A tyrosine on a helix, with a proline and a valine a turn away, is the landmark of our site on PhnG, a protein of the bacterial phosphonate C-P lyase system. Strands, loops and several acidic side chains surround it.

The target reads: MKYDADYVMCECPLEPLKGFVEEIEKDYPVRVVKSPDVCLTMVRAEDSLEKQEFYLGEVLTTECEVEVQGEAGYGLCIGEEPVRGYCIAVMDALVRCASDDRRIKEFLDGQSEAVHQSEKEEYARSLQTRVDFKLMEED

Our starting antibody Fv reads: VH: EVQLQQSGPELVKPGASVKMSCKASGYYSLKYYYNWVKQSHGKSLEWIGRIRPLLDKAFYNQKFKGKATLTVDKSSRTAHMELRSLTSADSALYFCVRTGDGDVDVLAYWGQGTTVTVSS VL: DILLTQSPAILSVSPGERVSFSCRASQSVIVFLHWYQQRTNGSPRLVIKYTSQLQSGIPSRFSGSGSGTDFTLSINSVESEDIADYYCQQSLDTEWTFGGGTKLEIK

Here is the predicted structure of the unmutated complex.
């Protein structure tokens, strides 16, 4: 299974992400356009039988917008995470304005593998429970 | 505009406890953090901790764990801080501070402060 | 803990002059650095958030800049109402800290 950069940045450990952004900013000055903003976002779902939308609940989301070398960067993540939201915005700009900087791709690839490995370990643990989920066999 | 009204000055003896309050007026939401900040003579500022009414969960500066207890009374829309085992080092001005809209790590709205004086 | 060092302790300037306040962090706080103004006998008031974002209601003569470890608050043309203590504060670490403050005086 391949992960896109947005998913990886939302799921990866914060401290490596923060550390990478901290170092990369020495070479790429960042301008904050819209500071990290946490808000309640309504979650909608569709009833599969009636084809009608209904509100499932509210979740916290964090948004941020930056600019790096004229490129806009947008960060969005689930939760109350001002630092992660900022870091995602920076990375979003960097993948466009610094596409030839190998550090960017190498970091993302490393985090993609870390997220993938963590999910494999969680799945392996769930198999150790004696719960038989027929639903997984039907999809 | 949000206004935070804090309780009045406290004169207390060493070893005692004190509980101060912070009541918000204007727009109120359970999602906002209430922070507490200590200002000692000489004007230094220290962040004590924060609590969010929605989750009823407090986070503390390690220096103040065991010294301060943060609570919220949702029905009266009042945040409280209790300081225990008071010493002269606890004599200070204590501010209640609410975060801004969406800026959960920014100390946007400050109360007038509560003076605590610990004297023998 | 991230130590914030403000210098100088006191700034004395004439009305209309430009003034700059310095804040240095012991380690990078990225852009998670905020500035507060506290007038005599008053409560602190947010001036600048996230290094350079001017808070609503604050005069446009205030500005902020910097990143990482070195930050500056500037007042373009100082007015008498700007006499106050100014503090920086970081929110990158879960243990939020303040600088020691800089007092602004008018000659």
């Amino acid at each position: 299974m391949k992960y896109d950069a947005d998913y990886v940045m939302c799921e990866c450990p914060l401290e490596p992400l923060k550390g990478f952004v901290e170092e990369i900013e020495k070479d790429y000055p960042v301008r904050v356009v819209k500071s990290p903003d946490v808000c309640l976002t309504m979650v909608r779902a569709e009833d599969s039988l009636e084809k009608q939308e209904f509100y499932l609940g509210e979740v916290l989301t964090t948004e941020c917008e930056v600019e790096v070398q004229g490129e806009a960067g947008y960060g969005l993540c689930i939760g109350e995470e001002p630092v992660r939201g900022y870091c995602i915005a920076v990375m979003d700009a960097l993948v466009r304005c610094a596409s030839d900087d190998r550090r960017i791709k190498e970091f993302l690839d490393g985090q993609s593998e870390a997220v993938h490995q963590s999910e494999k370990e969680e799945y392996a643990r769930s198999l150790q429970t004696r719960v038989d989920f027929k639903l997984m066999e039907e999809d | 505009e949000v206004q935070l009204q804090q309780s009045g000055p406290e004169l207390v003896k060493p070893g005692a406890s004190v509980k101060m309050s912070c009541k918000a007026s204007g727009y109120y939401s359970l999602k906002y953090y209430y922070n507490w900040v200590k200002q000692s003579h000489g004007k230094s500022l220290e962040w004590i901790g924060r609590i969010r009414p929605l989750l009823d969960k407090a986070f503390y500066n390690q220096k103040f764990k065991g010294k301060a207890t943060l609570t919220v009374d949702k029905s009266s829309r009042t945040a409280h801080m209790e300081l225990r085992s008071l010493t002269s080092a606890d004599s200070a001005l204590y501010f209640c501070v609410r975060t801004g809209d969406g800026d959960v790590d920014v100390l946007a709205y400050w109360g007038q402060g509560t003076t605590v004086t610990v004297s023998s | 803990d991230i130590l914030l060092t403000q210098s100088p302790a006191i700034l004395s300037v004439s009305p209309g002059e430009r003034v700059s306040f310095s804040c240095r962090a012991s380690q990078s706080v990225i852009v998670f650095l905020h500035w507060y103004q506290q007038r005599t006998n008053g409560s602190p008031r947010l001036v600048i958030k996230y290094t350079s974002q001017l808070q609503s209601g604050i005069p446009s003569r205030f500005s902020g800049s910097g990143s990482g470890t070195d930050f500056t608050l500037s007042i373009n043309s100082v007015e008498s109402e700007d006499i106050a203590d100014y503090y920086c504060q970081q929110s990158l670490d879960t243990e939020w800290t303040f600088g020691g403050g800089t007092k602004l005086e008018i000659k």

Every structure and every change in binding here is computed rather than measured. Numbering is sequential along each chain; H: and L: mark the antibody's heavy and light chains, and unprefixed residues are the target's.

At the start, L:I30, L:V31 and L:F32 gather around that tyrosine, Y86. H:Y33 and H:R52 meet E80, while CDR-H3 lies by D37, V38 and P82.

## Trial 1: L:S28N

Does L:S28N improve predicted binding? No, it falls sharply. The CDR-L1 serine rests against E22 on a target helix, whereas the asparagine variant cannot be placed reliably. That small contact hardly explains so large a loss.

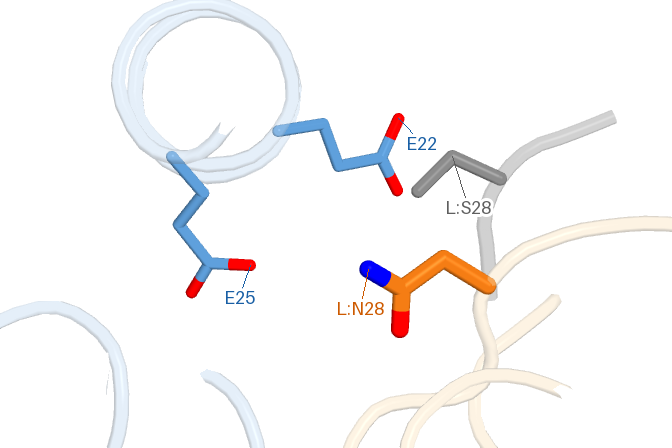
L:S28N near E22 and E25, with the old side chain gray, the new one orange and target residues blue. The close-ups each come from a single predicted structure, whose polar contacts are dashed; the text counts only contacts that most of the models share.

## Trial 2: L:I30V

Is L:I30V likely to make the antibody stickier? No, it is predicted to be far less sticky. Isoleucine in CDR-L1 leans on Y86, and with valine no convincing complex emerges. One carbon smaller, valine may lack the reach.

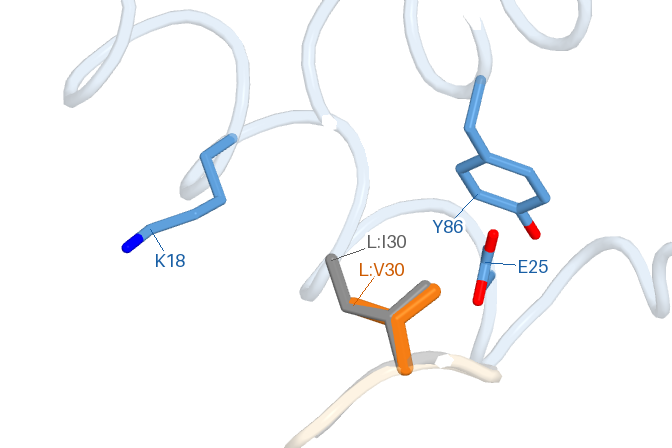
L:I30V laid onto the earlier pose, with K18, E25 and Y86.

## Trial 3: H:V104Y

Would H:V104Y be preferred over the best design so far? No, the starting design is predicted to bind better. This CDR-H3 valine touches V38, E80 and P82. Tyrosine lies against P36 and P82, with a backbone hydrogen bond to S35, and the pose shifts. H:R52 trades E80 for D37, H:Y33 loses its E80 packing, and H:G102 releases V38. The ring probably displaces more than it supplies.

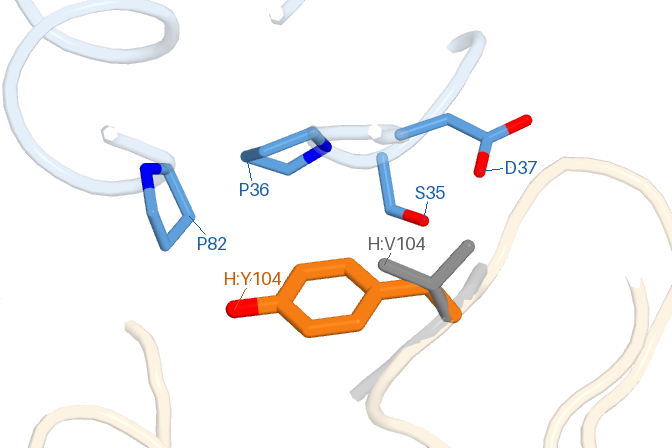
H:V104Y with S35, P36, D37 and P82, the old binder laid onto the new pose.

## Trial 4: H:D105W

Is H:D105W a poorer binder? No, it is computed to be about equivalent, and aspartate stays. Tryptophan keeps this CDR-H3 position's contact with P82 and adds P36. Elsewhere, new packing appears and a like-charge pairing goes, but H:G102 loses V38 and H:V104 loses E80. Gains and losses may cancel.

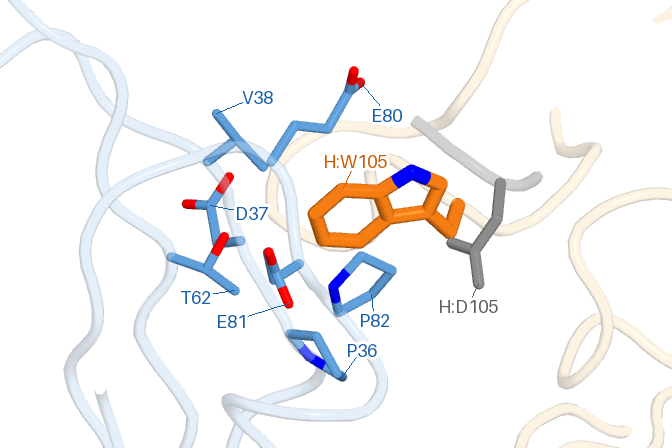
H:D105W among P36, D37, V38, E80 and P82.

## Trial 5: H:G102P

Does H:G102P strengthen binding? No, the prediction is much worse. Glycine in CDR-H3 hydrogen-bonds to V38, backbone to backbone; with proline, the antibody's placement becomes uncertain. The loop may need glycine's small size or flexibility.

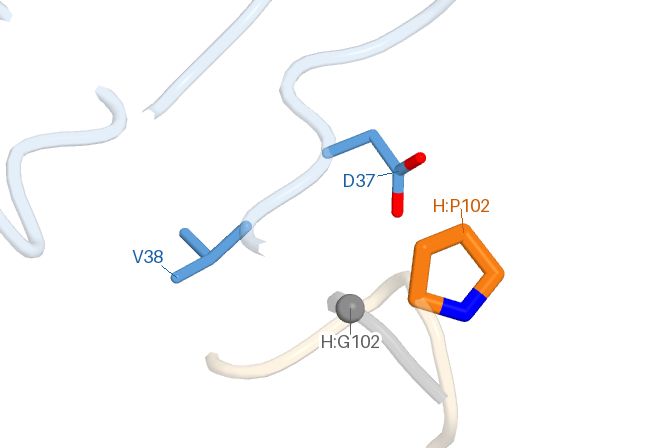
H:G102P laid onto the earlier pose, beside D37 and V38.

## Trial 6: H:R52F

Is H:R52F likely to tighten the grip? No, the expected grip is far weaker. Arginine in CDR-H2 forms a salt bridge with E80 on a target loop. Phenylalanine offers that carboxylate no charge, which plausibly explains why no dependable arrangement is found.

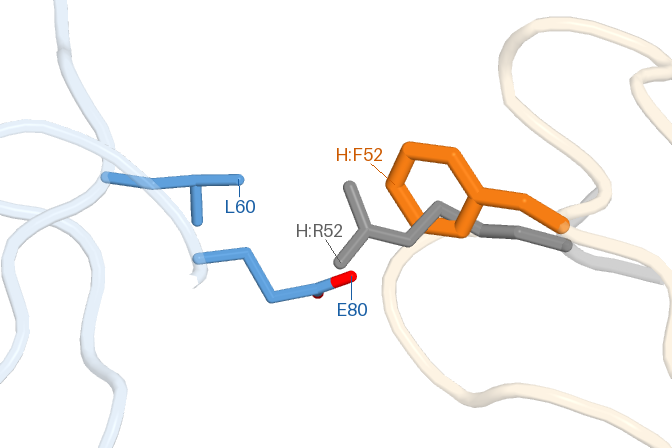
H:R52F laid onto the earlier pose, with L60 and E80.

## Trial 7: H:D103A

Would H:D103A be preferred for engaging the target? Yes, it is predicted to bind far better, and it becomes the best design so far. Aspartate in CDR-H3 holds a negative charge close to D37; alanine only grazes S35, P36 and D37.

In CDR-H1, H:Y32 now rests against D37 and hydrogen-bonds to it, while H:K31 settles onto V38. The H:G102 bond to V38 and the H:D105 contact with P82 disappear. Removing the repulsion probably lets the heavy chain fit more favorably along this strand, even though alanine itself adds little contact.

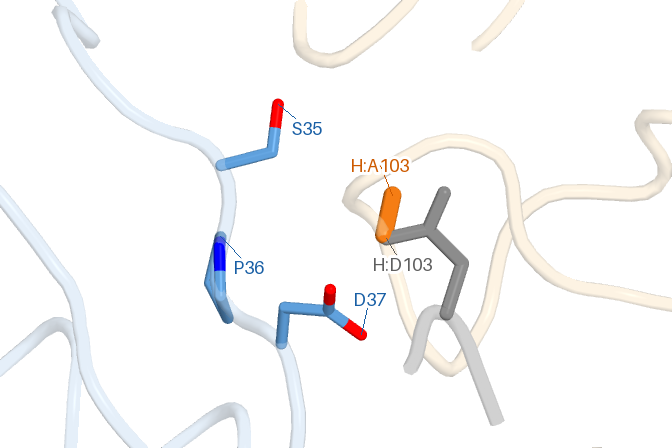
H:D103A beside S35, P36 and D37.

## Trial 8: H:A103N

Is H:A103N a poorer binder than the best design so far? Yes, it is modelled as poorer. Where alanine scarcely meets the target, asparagine hydrogen-bonds to the P36 backbone. The earlier H:G102 and H:D105 contacts return, but H:K31 loses V38 and H:Y32 loses its bond to D37. Being neutral seems insufficient here; being small may matter too.

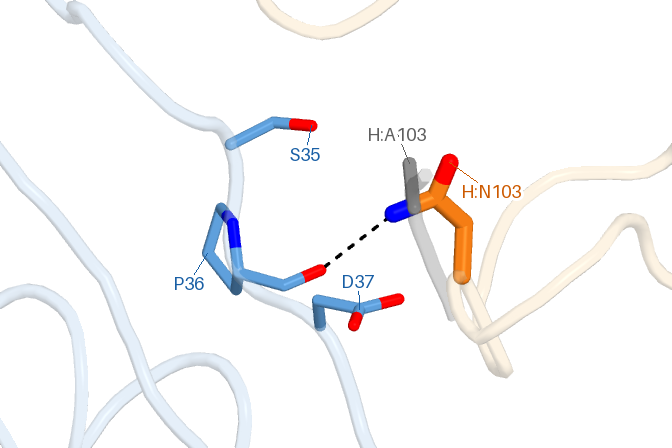
H:A103N beside S35, P36 and D37.

## Trial 9: L:V31I

Does L:V31I help the antibody bind? No, predicted binding drops. Both side chains contact Y86 from CDR-L1, yet the heavy chain again gives up the H:K31 hold on V38 and the H:Y32 bond to D37, recovering its older contacts. The extra carbon may nudge the whole interface.

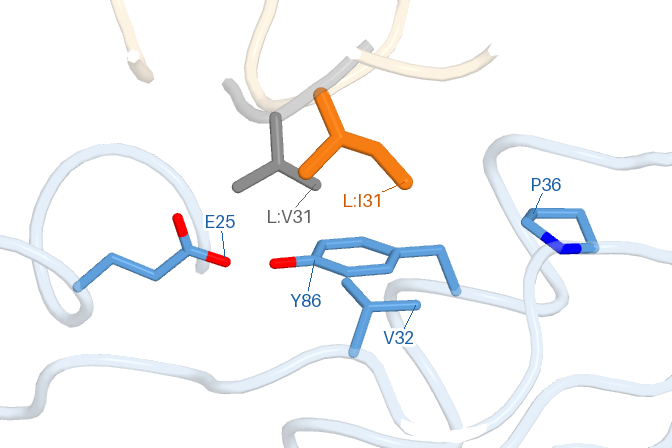
L:V31I with E25, V32, P36 and Y86.

## Trial 10: L:Y50R

Is L:Y50R likely to be stickier? No, it is expected to be much less so. Tyrosine in CDR-L2 covers V32, S35 and P36, while the arginine variant has no trustworthy placement. A flat ring probably suits this uncharged stretch better than a flexible, charged chain.

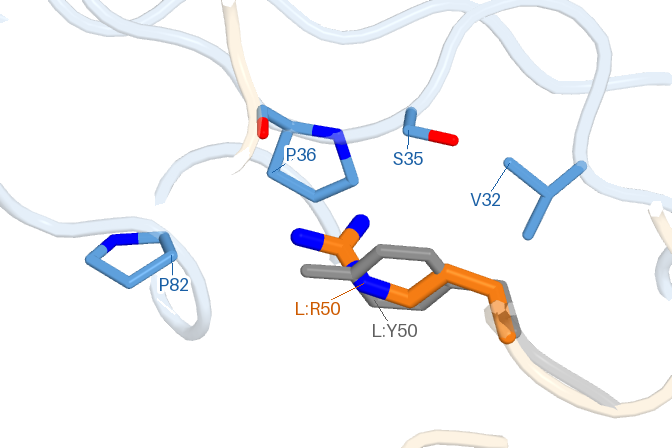
L:Y50R laid onto the earlier pose, with V32, S35, P36 and P82.

## Trial 11: L:F32Y

Would L:F32Y be the better choice? No, the best design so far is predicted to bind far better. This CDR-L1 phenylalanine nestles against P82, V83 and Y86. Adding just a hydroxyl leaves the complex uncertain, perhaps because this hydrophobic helix face has no room for it.

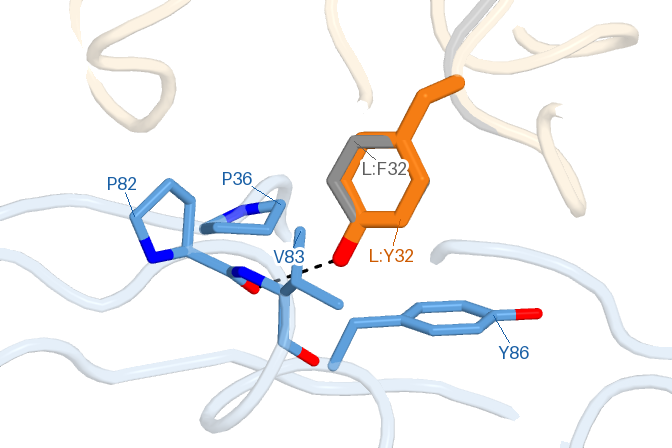
L:F32Y among P36, P82, V83 and Y86.

## Trial 12: L:F32V

Is L:F32V a poorer binder? Yes, far poorer in the prediction, which yields no reliable complex. Valine is hydrophobic, but probably too short to span P82, V83 and Y86 as the ring does.

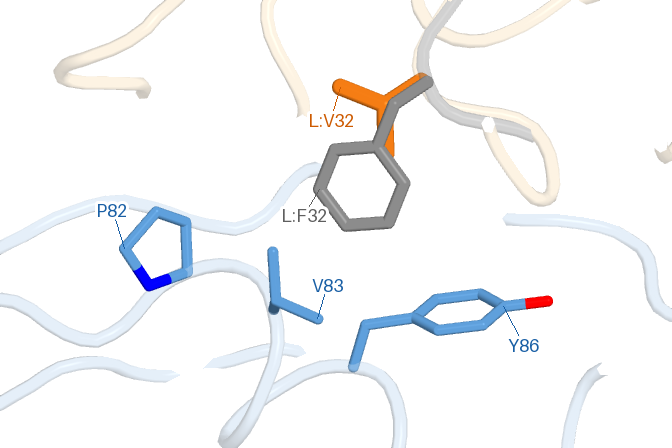
L:F32V laid onto the earlier pose, with P82, V83 and Y86.

## Trial 13: H:G102K

Does H:G102K improve binding? No, computed binding falls steeply. Glycine now only brushes S35, P36 and D37, whereas lysine lies against D37. Despite new light-chain hydrogen bonds to E22 and V32, H:K31 loses V38 and H:Y32 loses its D37 bond. A side chain here may disturb the loop's fit even when its charge complements the target.

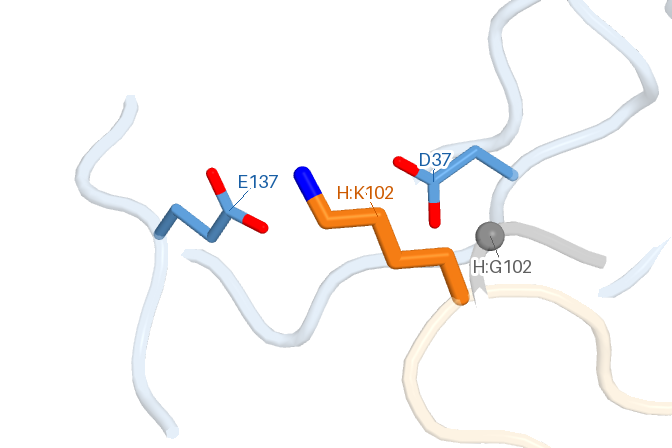
H:G102K with D37 and E137.

## Trial 14: H:L54Y

Is H:L54Y likely to hold on more tightly? No, predicted binding is about unchanged, so leucine stays. It touches the target's L60 from CDR-H2, while tyrosine finds no lasting partner. Elsewhere, H:Y27 gains a hydrogen bond to D139. The leucine contact may be dispensable, or its loss offset.

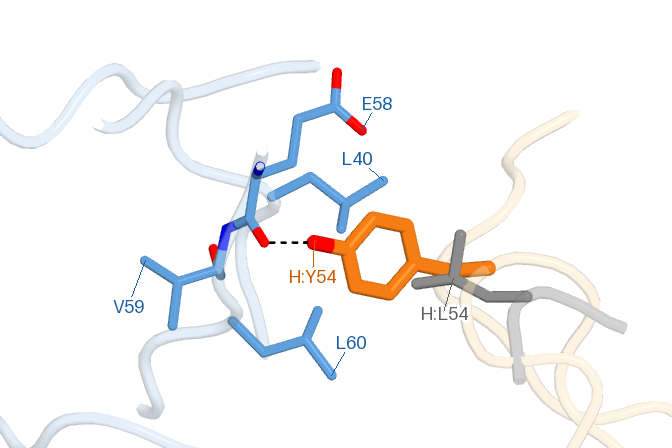
H:L54Y near the target's L40, E58, V59 and L60.

## Trial 15: H:G102Y

Would H:G102Y be preferred? No, the glycine design is expected to bind much better. Glycine skims S35, P36 and D37, and tyrosine leaves no credible pose. As with proline and lysine, lost room or backbone freedom is a plausible cause.

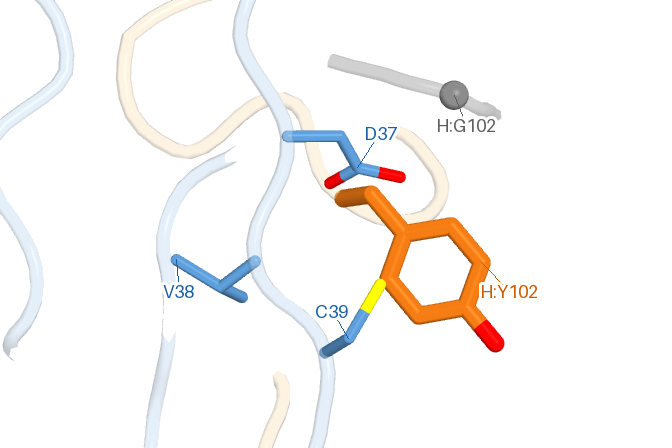
H:G102Y laid onto the earlier pose, with D37, V38 and C39.

## Trial 16: L:F32L

Is L:F32L a weaker binder? Yes, it is modelled as much weaker, without a settled placement. Leucine comes closer than valine to phenylalanine's bulk, so P82, V83 and Y86 seem to want the flat ring itself.

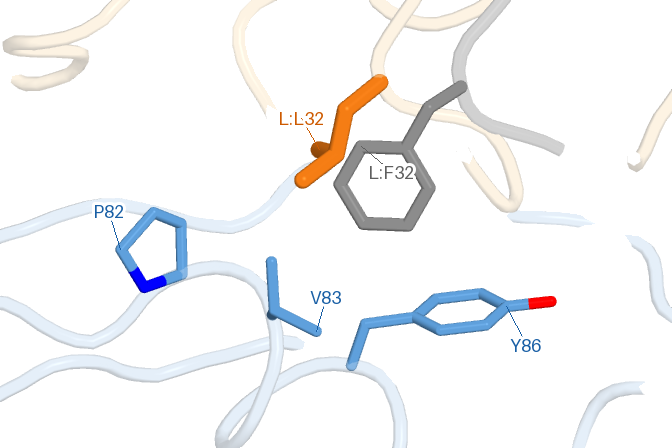
L:F32L among P36, P82, V83 and Y86.

## Trial 17: L:I30L

Does L:I30L make the antibody bind better? Yes, predicted binding goes up, and the substitution is kept. Isoleucine at this stage touches K18, E22 and Y86; leucine retains only E22 and Y86. The contacts alone do not explain the gain, though branching farther from the backbone may fit better between these helices.

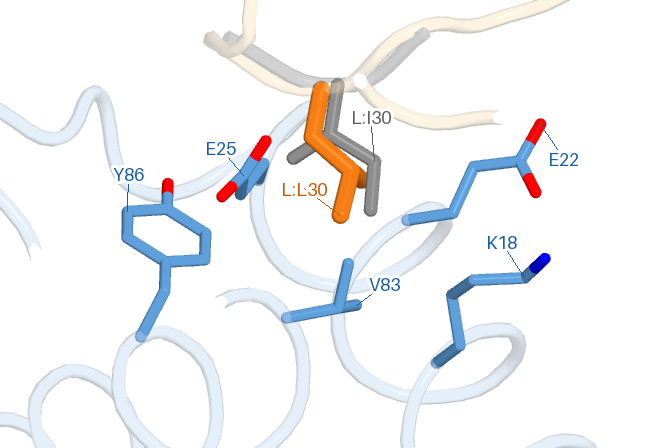
L:I30L with K18, E22, E25, V83 and Y86.

## What this target wants

The best design overall carries H:D103A and L:I30L, and is predicted to bind far better than the start, with a confidently modelled interface.

Its sequence reads: VH: EVQLQQSGPELVKPGASVKMSCKASGYYSLKYYYNWVKQSHGKSLEWIGRIRPLLDKAFYNQKFKGKATLTVDKSSRTAHMELRSLTSADSALYFCVRTGDGAVDVLAYWGQGTTVTVSS VL: DILLTQSPAILSVSPGERVSFSCRASQSVLVFLHWYQQRTNGSPRLVIKYTSQLQSGIPSRFSGSGSGTDFTLSINSVESEDIADYYCQQSLDTEWTFGGGTKLEIK

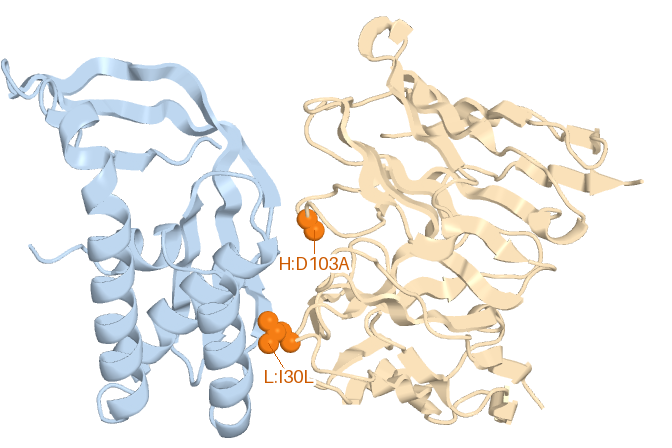
The whole final complex, with the target pale blue, the binder pale orange and the side chains from H:D103A and L:I30L as orange spheres.

Around Y86, the predictions favor closely fitted hydrophobic side chains: L:L30, L:V31 and L:F32, whose ring is not matched by tyrosine, valine or leucine. They also favor small L:S28 beside E22 and aromatic L:Y50 across V32, S35 and P36.

On the acidic side, they favor positive H:R52 and hydrogen-bonding H:Y33 at E80, with H:Y32 at D37 and H:K31 at V38. CDR-H3 fares best with compact residues: H:G102, H:A103 and H:V104. The predictions argue against a negative charge facing D37, extra bulk at those loop positions, and any new contact bought at the cost of the neighboring ones.